# Nanobody substitutions against a stress-response A/B barrel domain-containing protein

Target, stress-response A/B barrel domain-containing protein (possibly a single domain): MSANLSASLRHVVLFAFKDAAGADEIDAIASDFATLKNAIPAVAGFEWGTNVSPEGLNQGFTHCFTLSFRSVEDRDAYLVHPEHQRFVSTLGGLLEKSLVIDYWAQEE

Starting nanobody, numbered sequentially along the chain: QVQLVESGGGLVQPRGSLRLSCAASGFTFSEYVMSWYRQAPGKEREMVSTISTSGKVTNYSDSVKGRFTISRDNAKNTVYLHMNSLKPEDTAVYYCNADSFIDSPWGQGTQVTVSS

Backbone model:
Amino acid sequence: MSANLSASLRHVVLFAFKDAAGADEIDAIASDFATLKNAIPAVAGFEWGTNVSPEGLNQGFTHCFTLSFRSVEDRDAYLVHPEHQRFVSTLGGLLEKSLVIDYWAQEE
Amino acid sequence: QVQLVESGGGLVQPRGSLRLSCAASGFTFSEYVMSWYRQAPGKEREMVSTISTSGKVTNYSDSVKGRFTISRDNAKNTVYLHMNSLKPEDTAVYYCNADSFIDSPWGQGTQVTVSS
């Protein structure tokens, strides 16, 4: 994981997949999402994982992807980038729902 | 129920101009990145241009860069494509869509025909 502390804008994306989505399709999506950090210069940091919380409070979300950006302009450049649009086009029909939170990381 | 209604297409001579509009409803338009796509006969649908939620950041395919301008009016739930210096290669059905992880339906599109 490369969390760049100077890139304090976080873009957090959670996915819940439909029951019909196969494990290989889901794995391919996670791998494809990870490629965006190298394809899109605006991405300053990227990490992801799957839910291991034991509390039963994940509300069906299983995958969490956290991107870091240096600015709002870089986050917007990521969102309009052709590689991002290509990635989003691969998700059709597989997601039950998604949740996205953007925030400025708080420093101590 | 998401609806996307494209309009403004027509028959135009080479080097001419058109302004396309896409009226959106059934979702909070101002929260979504919007894109224009096109599909020529026998070809796959391809991305043409994308605009951020605020309208301040845009992207264009190489084939239209410098000739087309995307814009949006969040008060009217509308995204636009101003097409200048049109070429026969721009002939296609044009569609708008939200950049969304949730499936959104395609509209019927608007036909742009550039005569040769």
């Amino acid at each position: 994981m490369s969390a760049n502390l100077s890139a304090s804008l976080r873009h957090v994306v959670l996915f819940a997949f439909k029951d019909a989505a196969g494990a290989d399709e889901i794995d391919a999506i996670a791998s494809d999402f990870a490629t965006l950090k190298n394809a899109i210069p605006a991405v300053a940091g990227f990490e992801w994982g799957t839910n291991v919380s034991p509390e039963g409070l994940n509300q069906g979300f299983t995958h969490c992807f956290t991107l870091s950006f240096r600015s709002v302009e870089d986050r917007d450049a990521y969102l309009v980038h052709p590689e991002h649009q290509r990635f989003v086009s691969t998700l059709g029909g597989l997601l039950e729902k998604s949740l996205v939170i953007d925030y400025w990381a708080q420093e101590e | 129920q998401v609806q996307l209604v494209e309009s403004g297409g027509g028959l135009v001579q080479p080097r001419g101009s058109l302004r396309l509009s896409c009226a959106a409803s059934g979702f909070t338009f101002s929260e979504y990145v919007m894109s224009w796509y096109r599909q020529a006969p026998g070809k796959e649908r391809e991305m043409v241009s994308t605009i951020s939620t605020s309208g301040k950041v845009t992207n264009y395919s190489d084939s239209v860069k410098g000739r087309f301008t995307i814009s949006r009016d969040n008060a009217k739930n509308t995204v636009y494509l101003h097409m200048n210096s049109l070429k026969p290669e721009d002939t296609a059905v044009y569609y708008c869509n939200a950049d969304s992880f949730i499936d959104s339906p395609w509209g019927q599109g608007t036909q742009v025909t550039v005569s040769s």

All structures and binding effects here were computed and would need confirming by experiment.

## T50S and D103N

The mutant with T50S and D103N came out ahead of the starting design in the prediction. In CDR2, S50 kept threonine's contact with target V80 and added a hydrogen bond to target Q85, while binder V33 also reached V80. In CDR3, N103 gave up aspartate's hydrogen bond to the target G93 backbone, and binder F101 lost target S98. The new bond to Q85 may have outweighed these losses. Both substitutions were kept in what became the current lead.

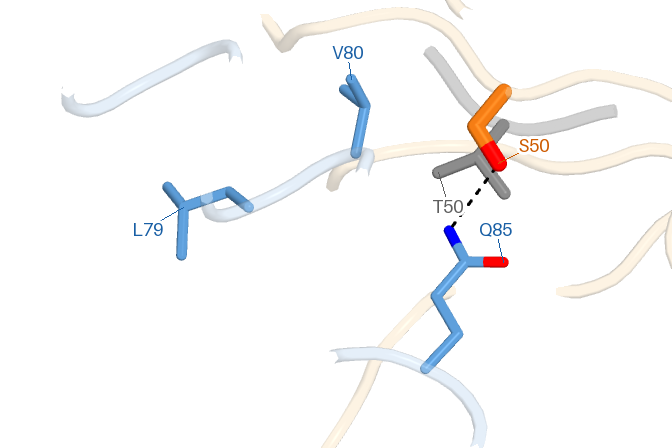
T50S near target L79, V80 and Q85, with the old side chain in gray, the new one in orange and target residues in blue. Throughout, dashed lines are the polar contacts of just the one model drawn; the text goes by what most predictions agree on, which may be fewer bonds.

## V57S and F101I

With V57S and F101I, the design ranked far below the current lead. V57 in CDR2 had rested against target D76 and A77, and F101 in CDR3 had occupied a hydrophobic patch formed by target V13, F15, V88, L91 and V100. The mutant could not be placed reliably on the target. Both replacements remove nonpolar surface, a possible cause, but their effects could not be separated.

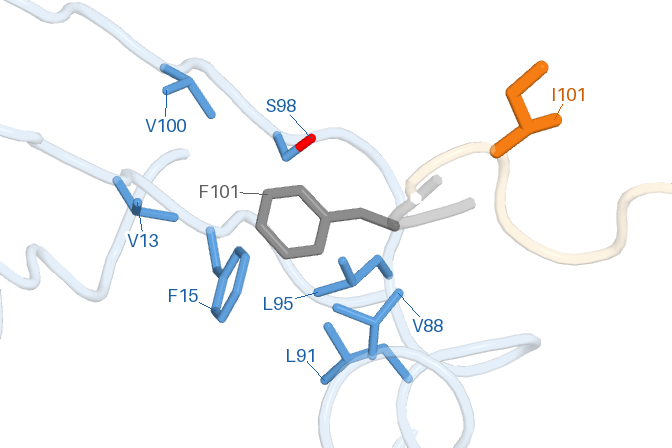
F101I overlaid on the earlier design's pose, with target V13, F15, V88, L91, L95, S98 and V100.

## D99L and S100R

The modelled interface improved greatly with D99L and S100R, both in CDR3. D99 had only grazed target Q85, whereas L99 lay against H84, Q85 and V88 on a target helix. R100, like the serine before it, hardly reached V88. Binder F101 regained target S98, and binder N59 lost target P82.

Leucine can cover this helix face without the cost of burying a charge, making it the likelier contributor, though it was not tested alone. Both substitutions entered the current lead.

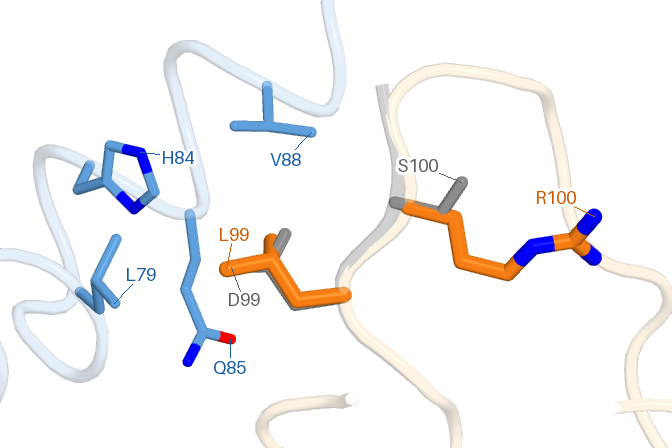
D99L and S100R beside target L79, H84, Q85 and V88.

## S50N and I51H

Combining S50N and I51H in CDR2 was computed to be highly unfavorable, and no dependable binding pose emerged. S50 had touched target V80 and hydrogen-bonded to Q85, while I51 had been at the fringe of V80. Asparagine may be too long to reproduce serine's bond, or histidine may have disturbed the loop's support.

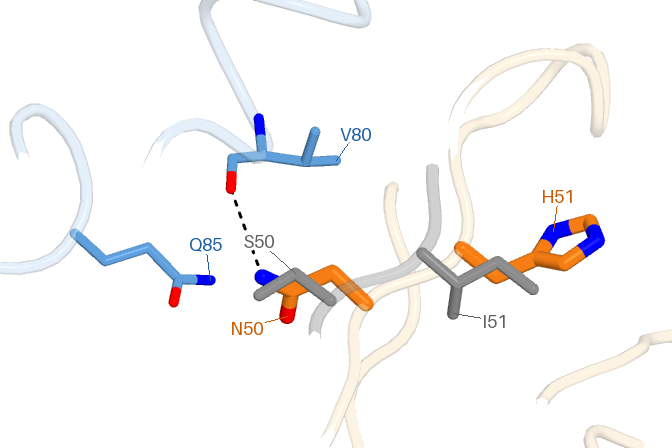
S50N and I51H with target V80 and Q85.

## V57Y and N103Y

The mutant carrying V57Y and N103Y was expected to be a much weaker binder. In the current lead, V57 met target D76 and A77, and N103 lay against target G92. With tyrosine at both positions, the placement became uncertain. The large rings may have crowded these close approaches.

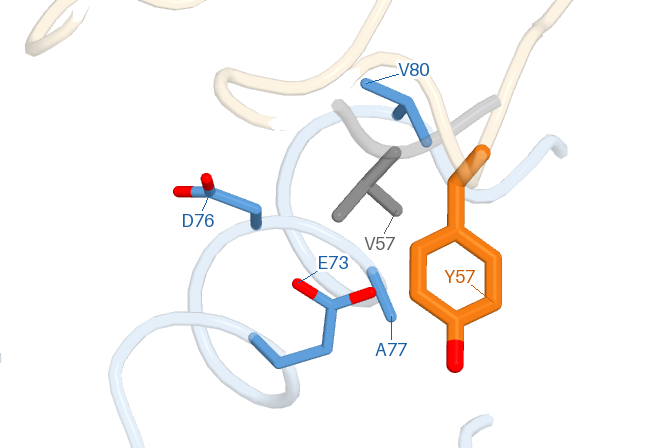
V57Y near target E73, D76, A77 and V80.

## S50L and F101N

S50L with F101N fell far behind in the prediction and yielded no trustworthy pose. Leucine cannot make serine's hydrogen bond to target Q85, and asparagine put a polar amide where F101 had met the target's hydrophobic patch. Either change could have undermined the interface.

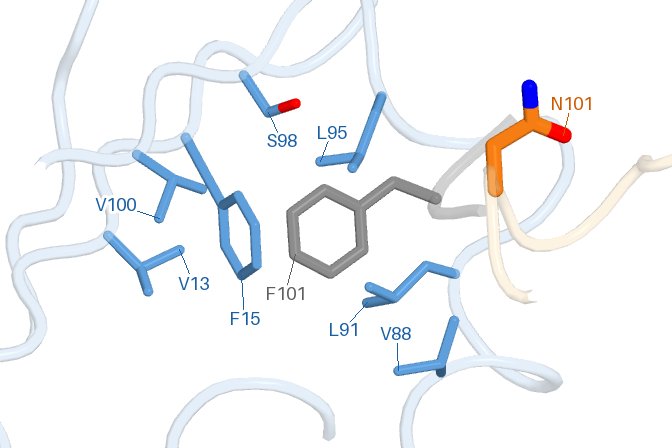
F101N superimposed on the earlier design's pose, among target V13, F15, V88, L91, L95, S98 and V100.

## S50L and F101H

Pairing S50L with F101H also ranked much lower than the current lead. L50 touched target V80 and Q85, but the hydrogen bonds to Q85 from binder positions 50 and 35 were gone. H101 made no lasting target contact. Its more polar ring apparently could not stand in for phenylalanine, although the lost bonds may have mattered as much.

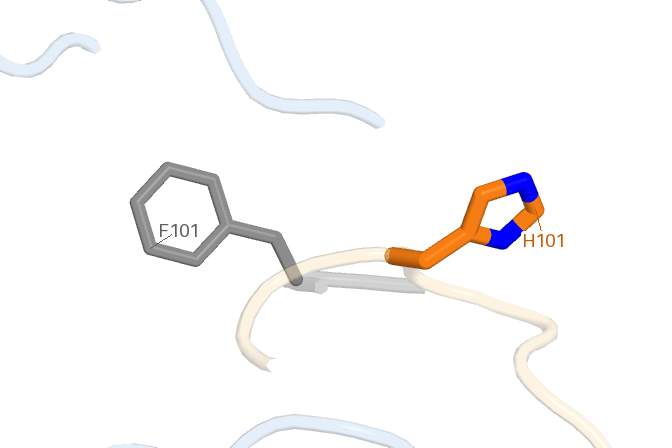
F101H with the old binder laid onto the new pose, where no target residue is near enough to be drawn.

## I51D and F101W

The modelled interface deteriorated with I51D and F101W. D51 stayed as peripheral to target V80 as isoleucine had been. W101 retained most of phenylalanine's partners, gaining target F87 and losing L95. These contacts did not clearly explain the decline. The larger ring may have fitted less comfortably, or a charge at the normally inward-facing position 51 may have strained CDR2.

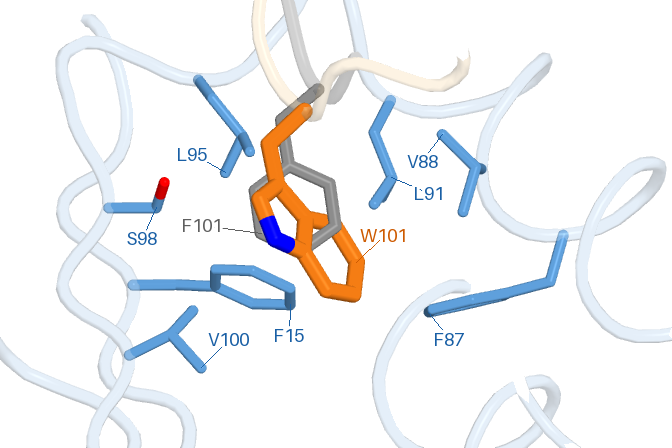
F101W among target F15, F87, V88, L91, L95, S98 and V100.

## S35D and V57I

A large drop in predicted binding followed S35D and V57I. In CDR1, S35 had hydrogen-bonded to target Q85, which D35 scarcely reached. I57 kept target D76 but exchanged A77 for E73. Binder Y37 and M47 picked up contact with Q85, and N59 with P82, but L99 lost target H84 and Q85, and F101 lost V13. A carboxylate beside Q85 may have unsettled the center of the interface.

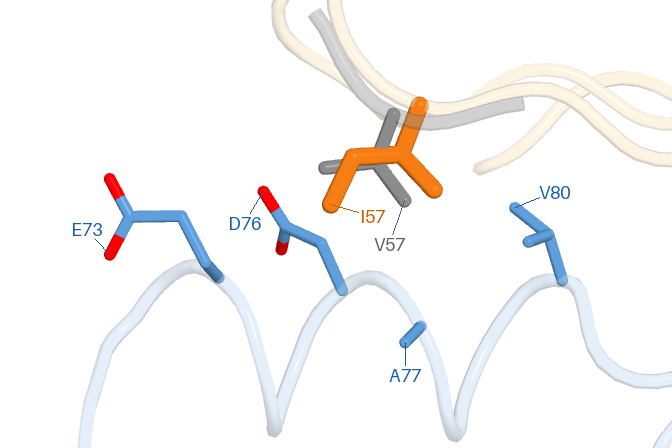
V57I beside target E73, D76, A77 and V80.

## S52K and S54T

The CDR2 substitutions S52K and S54T came out far behind in the prediction. S52 had sat against target D76, with S54 just at its edge. Lysine might seem a natural partner for aspartate, yet the mutant had no well-defined pose. There may have been too little room for its long side chain, though T54 could also have contributed.

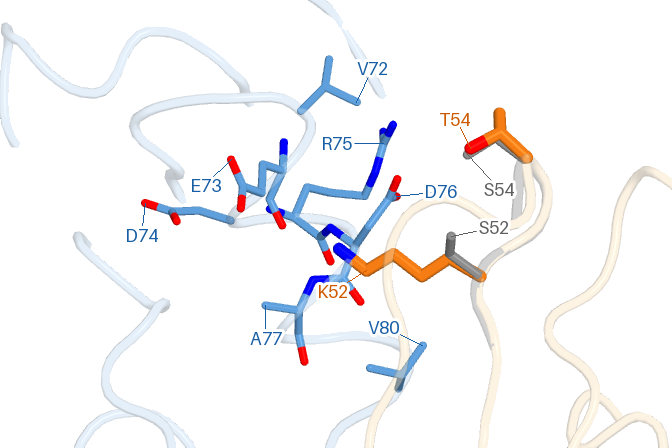
S52K and S54T laid onto the earlier design's pose, with target V72, E73, D74, R75, D76, A77 and V80.

## V57D and N103K

V57D together with N103K was computed to be strongly unfavorable. D57 replaced valine's contacts with target D76 and A77 by a negative charge close to D76, which was probably repulsive. K103 lost the contact with target G92. Binder N59 gained target P82, but Y37 lost its hydrogen bond to Q85, M47 left P82 and S50 left V80.

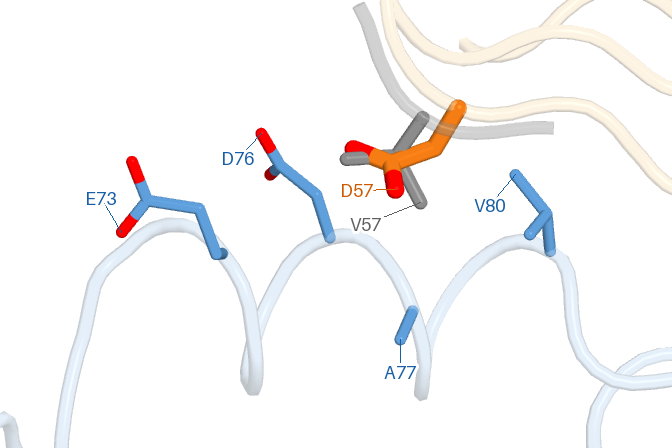
V57D near target E73, D76, A77 and V80.

## I51T and F101P

The mutant with I51T and F101P was expected to be a stronger binder than the current lead. T51 remained marginal to target V80. P101 covered much less of the hydrophobic patch than phenylalanine, keeping target V88 and L91, but its backbone formed a hydrogen bond with the backbone of target G92.

Proline restricts backbone motion and may have held CDR3 in a shape suited to that bond. This would help explain why it fared differently from the other replacements at 101, although a contribution from T51 could not be excluded. Both substitutions joined the current lead.

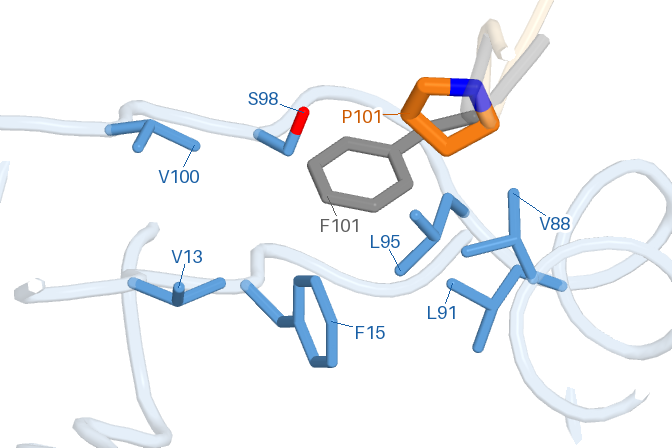
F101P with target V13, F15, V88, L91, L95, S98 and V100.

## T58W and N59Q

Introducing T58W and N59Q into CDR2 made the modelled interface deteriorate sharply. W58 only skimmed target V80, as threonine had. Q59 kept asparagine's contact with V80 and added P82, while binder L99 lost target H84. These modest contact changes did not account for so large a decline.

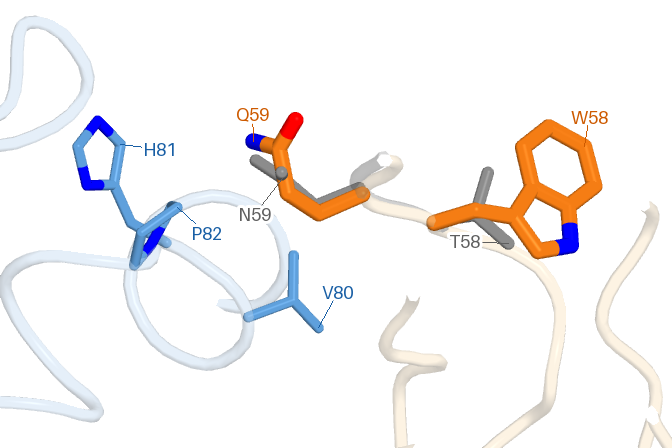
N59Q and T58W beside target V80, H81 and P82.

## S35G and R100L

With S35G and R100L, the design ranked far lower. Glycine removed the hydroxyl that had bonded to target Q85, and L100 stayed as marginal to target V88 as arginine. Binder S50 gained a hydrogen bond to the target V80 backbone and N59 reached P82, but L99 lost H84 and P101 lost its backbone bond to G92. The result suggested that S35 helped position the interface, though R100L might have altered CDR3 directly.

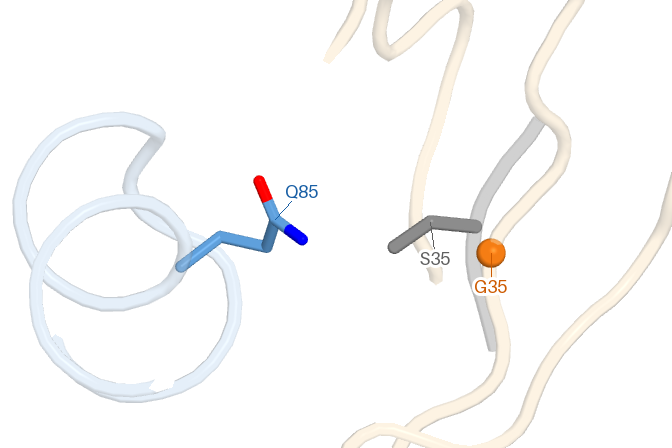
S35G opposite target Q85.

## S50M and V57I

S50M plus V57I was expected to bind much more weakly. M50 spread across target V80, P82 and Q85 but lacked serine's hydrogen bond, and I57 held D76 while losing A77. Binder N59 gained a bond to the target V80 backbone, whereas S35 lost its bond to Q85 and L99 lost H84. As with leucine, a bulky nonpolar residue at 50 seemed to disrupt the polar contacts around Q85.

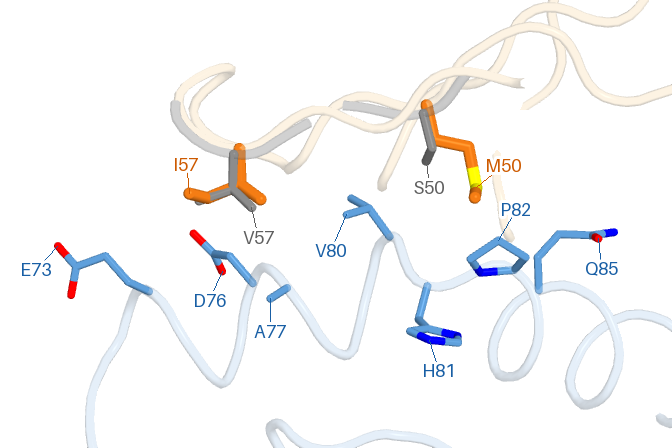
V57I and S50M with target E73, D76, A77, V80, H81, P82 and Q85.

## L99V and I102K

The CDR3 pair L99V and I102K came out behind in the prediction. The shorter V99 retained target Q85 but no longer reached H84 or V88. I102 had lain against target L95 and K97, whereas K102 found no stable partner. Reduced nonpolar contact and repulsion from K97 were both plausible causes.

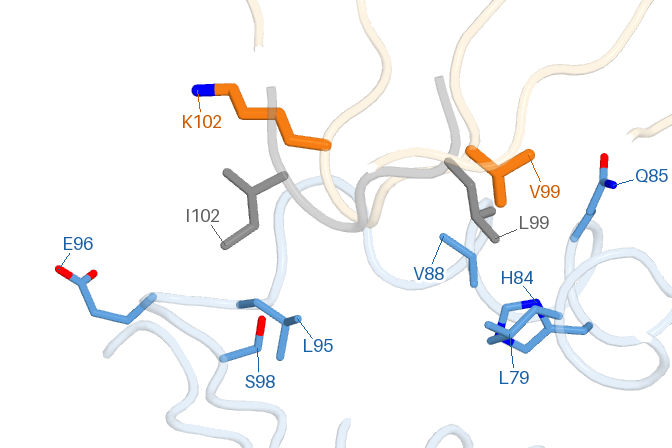
L99V and I102K near target L79, H84, Q85, V88, L95, E96 and S98.

## S50T and N59R

S50T with N59R was computed to be very unfavorable, leaving the pose unresolved. S50 and N59 had both touched target V80, and S50 had also bonded to Q85. Threonine at 50 had been compatible with a pose in the starting design, which cast suspicion on the long, charged arginine, though the surrounding sequence had since changed.

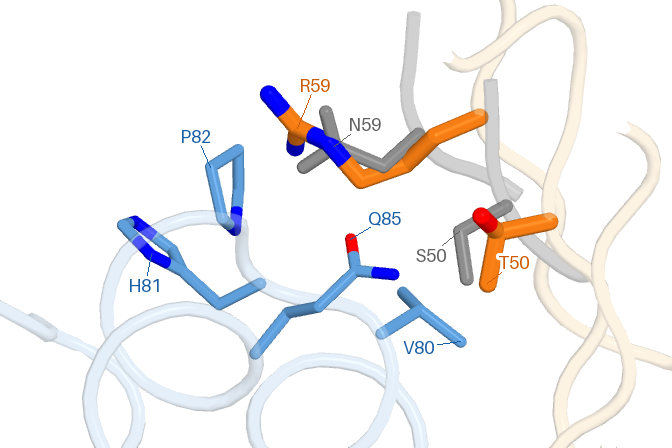
N59R and S50T beside target V80, H81, P82 and Q85.

## The final design and what the target favors

The best design carried T50S, I51T, D99L, S100R, F101P and D103N. It ranked far above the start, and its interface was predicted with confidence.

Final sequence: QVQLVESGGGLVQPRGSLRLSCAASGFTFSEYVMSWYRQAPGKEREMVSSTSTSGKVTNYSDSVKGRFTISRDNAKNTVYLHMNSLKPEDTAVYYCNALRPINSPWGQGTQVTVSS

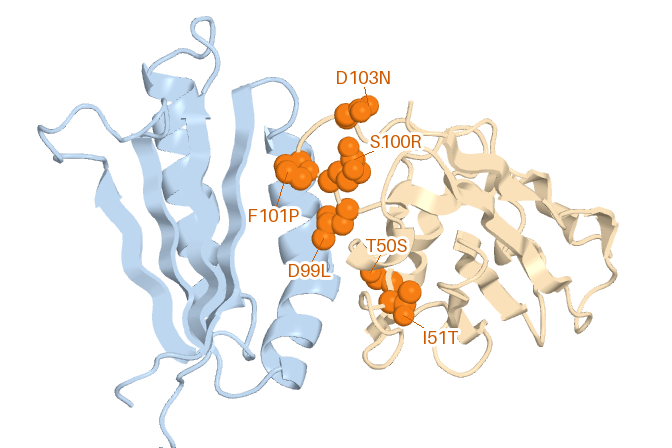
The whole final complex, with the target in pale blue, the binder in pale orange and side chains that differ from the start as orange spheres.

Every mutant combined substitutions, so preferences at single positions remain inferences. The predictions favor hydroxyl groups around target Q85, supplied by binder S35, S50 and framework Y37, with framework M47 against P82 and Q85. Along the target helix bearing D76, A77, L79 and V80, they favor the compact binder residues V33, S52, V57 and N59.

In CDR3, they favor leucine at 99 to span target H84, Q85 and V88, proline at 101 to meet V88 and L91 with a backbone bond to G92, and nonpolar I102 against L95 and K97. Binder positions 51, 100 and 103 made little direct contact in the final model.

The predictions argue against enlarging binder positions 50, 52, 57 or 59, removing the hydroxyl at 35, putting polar side chains at 101, and placing like charges beside target D76 or K97. Filling more of the hydrophobic patch was not in itself rewarded, and the favored design paired close-fitting side chains with well-placed hydrogen bonds.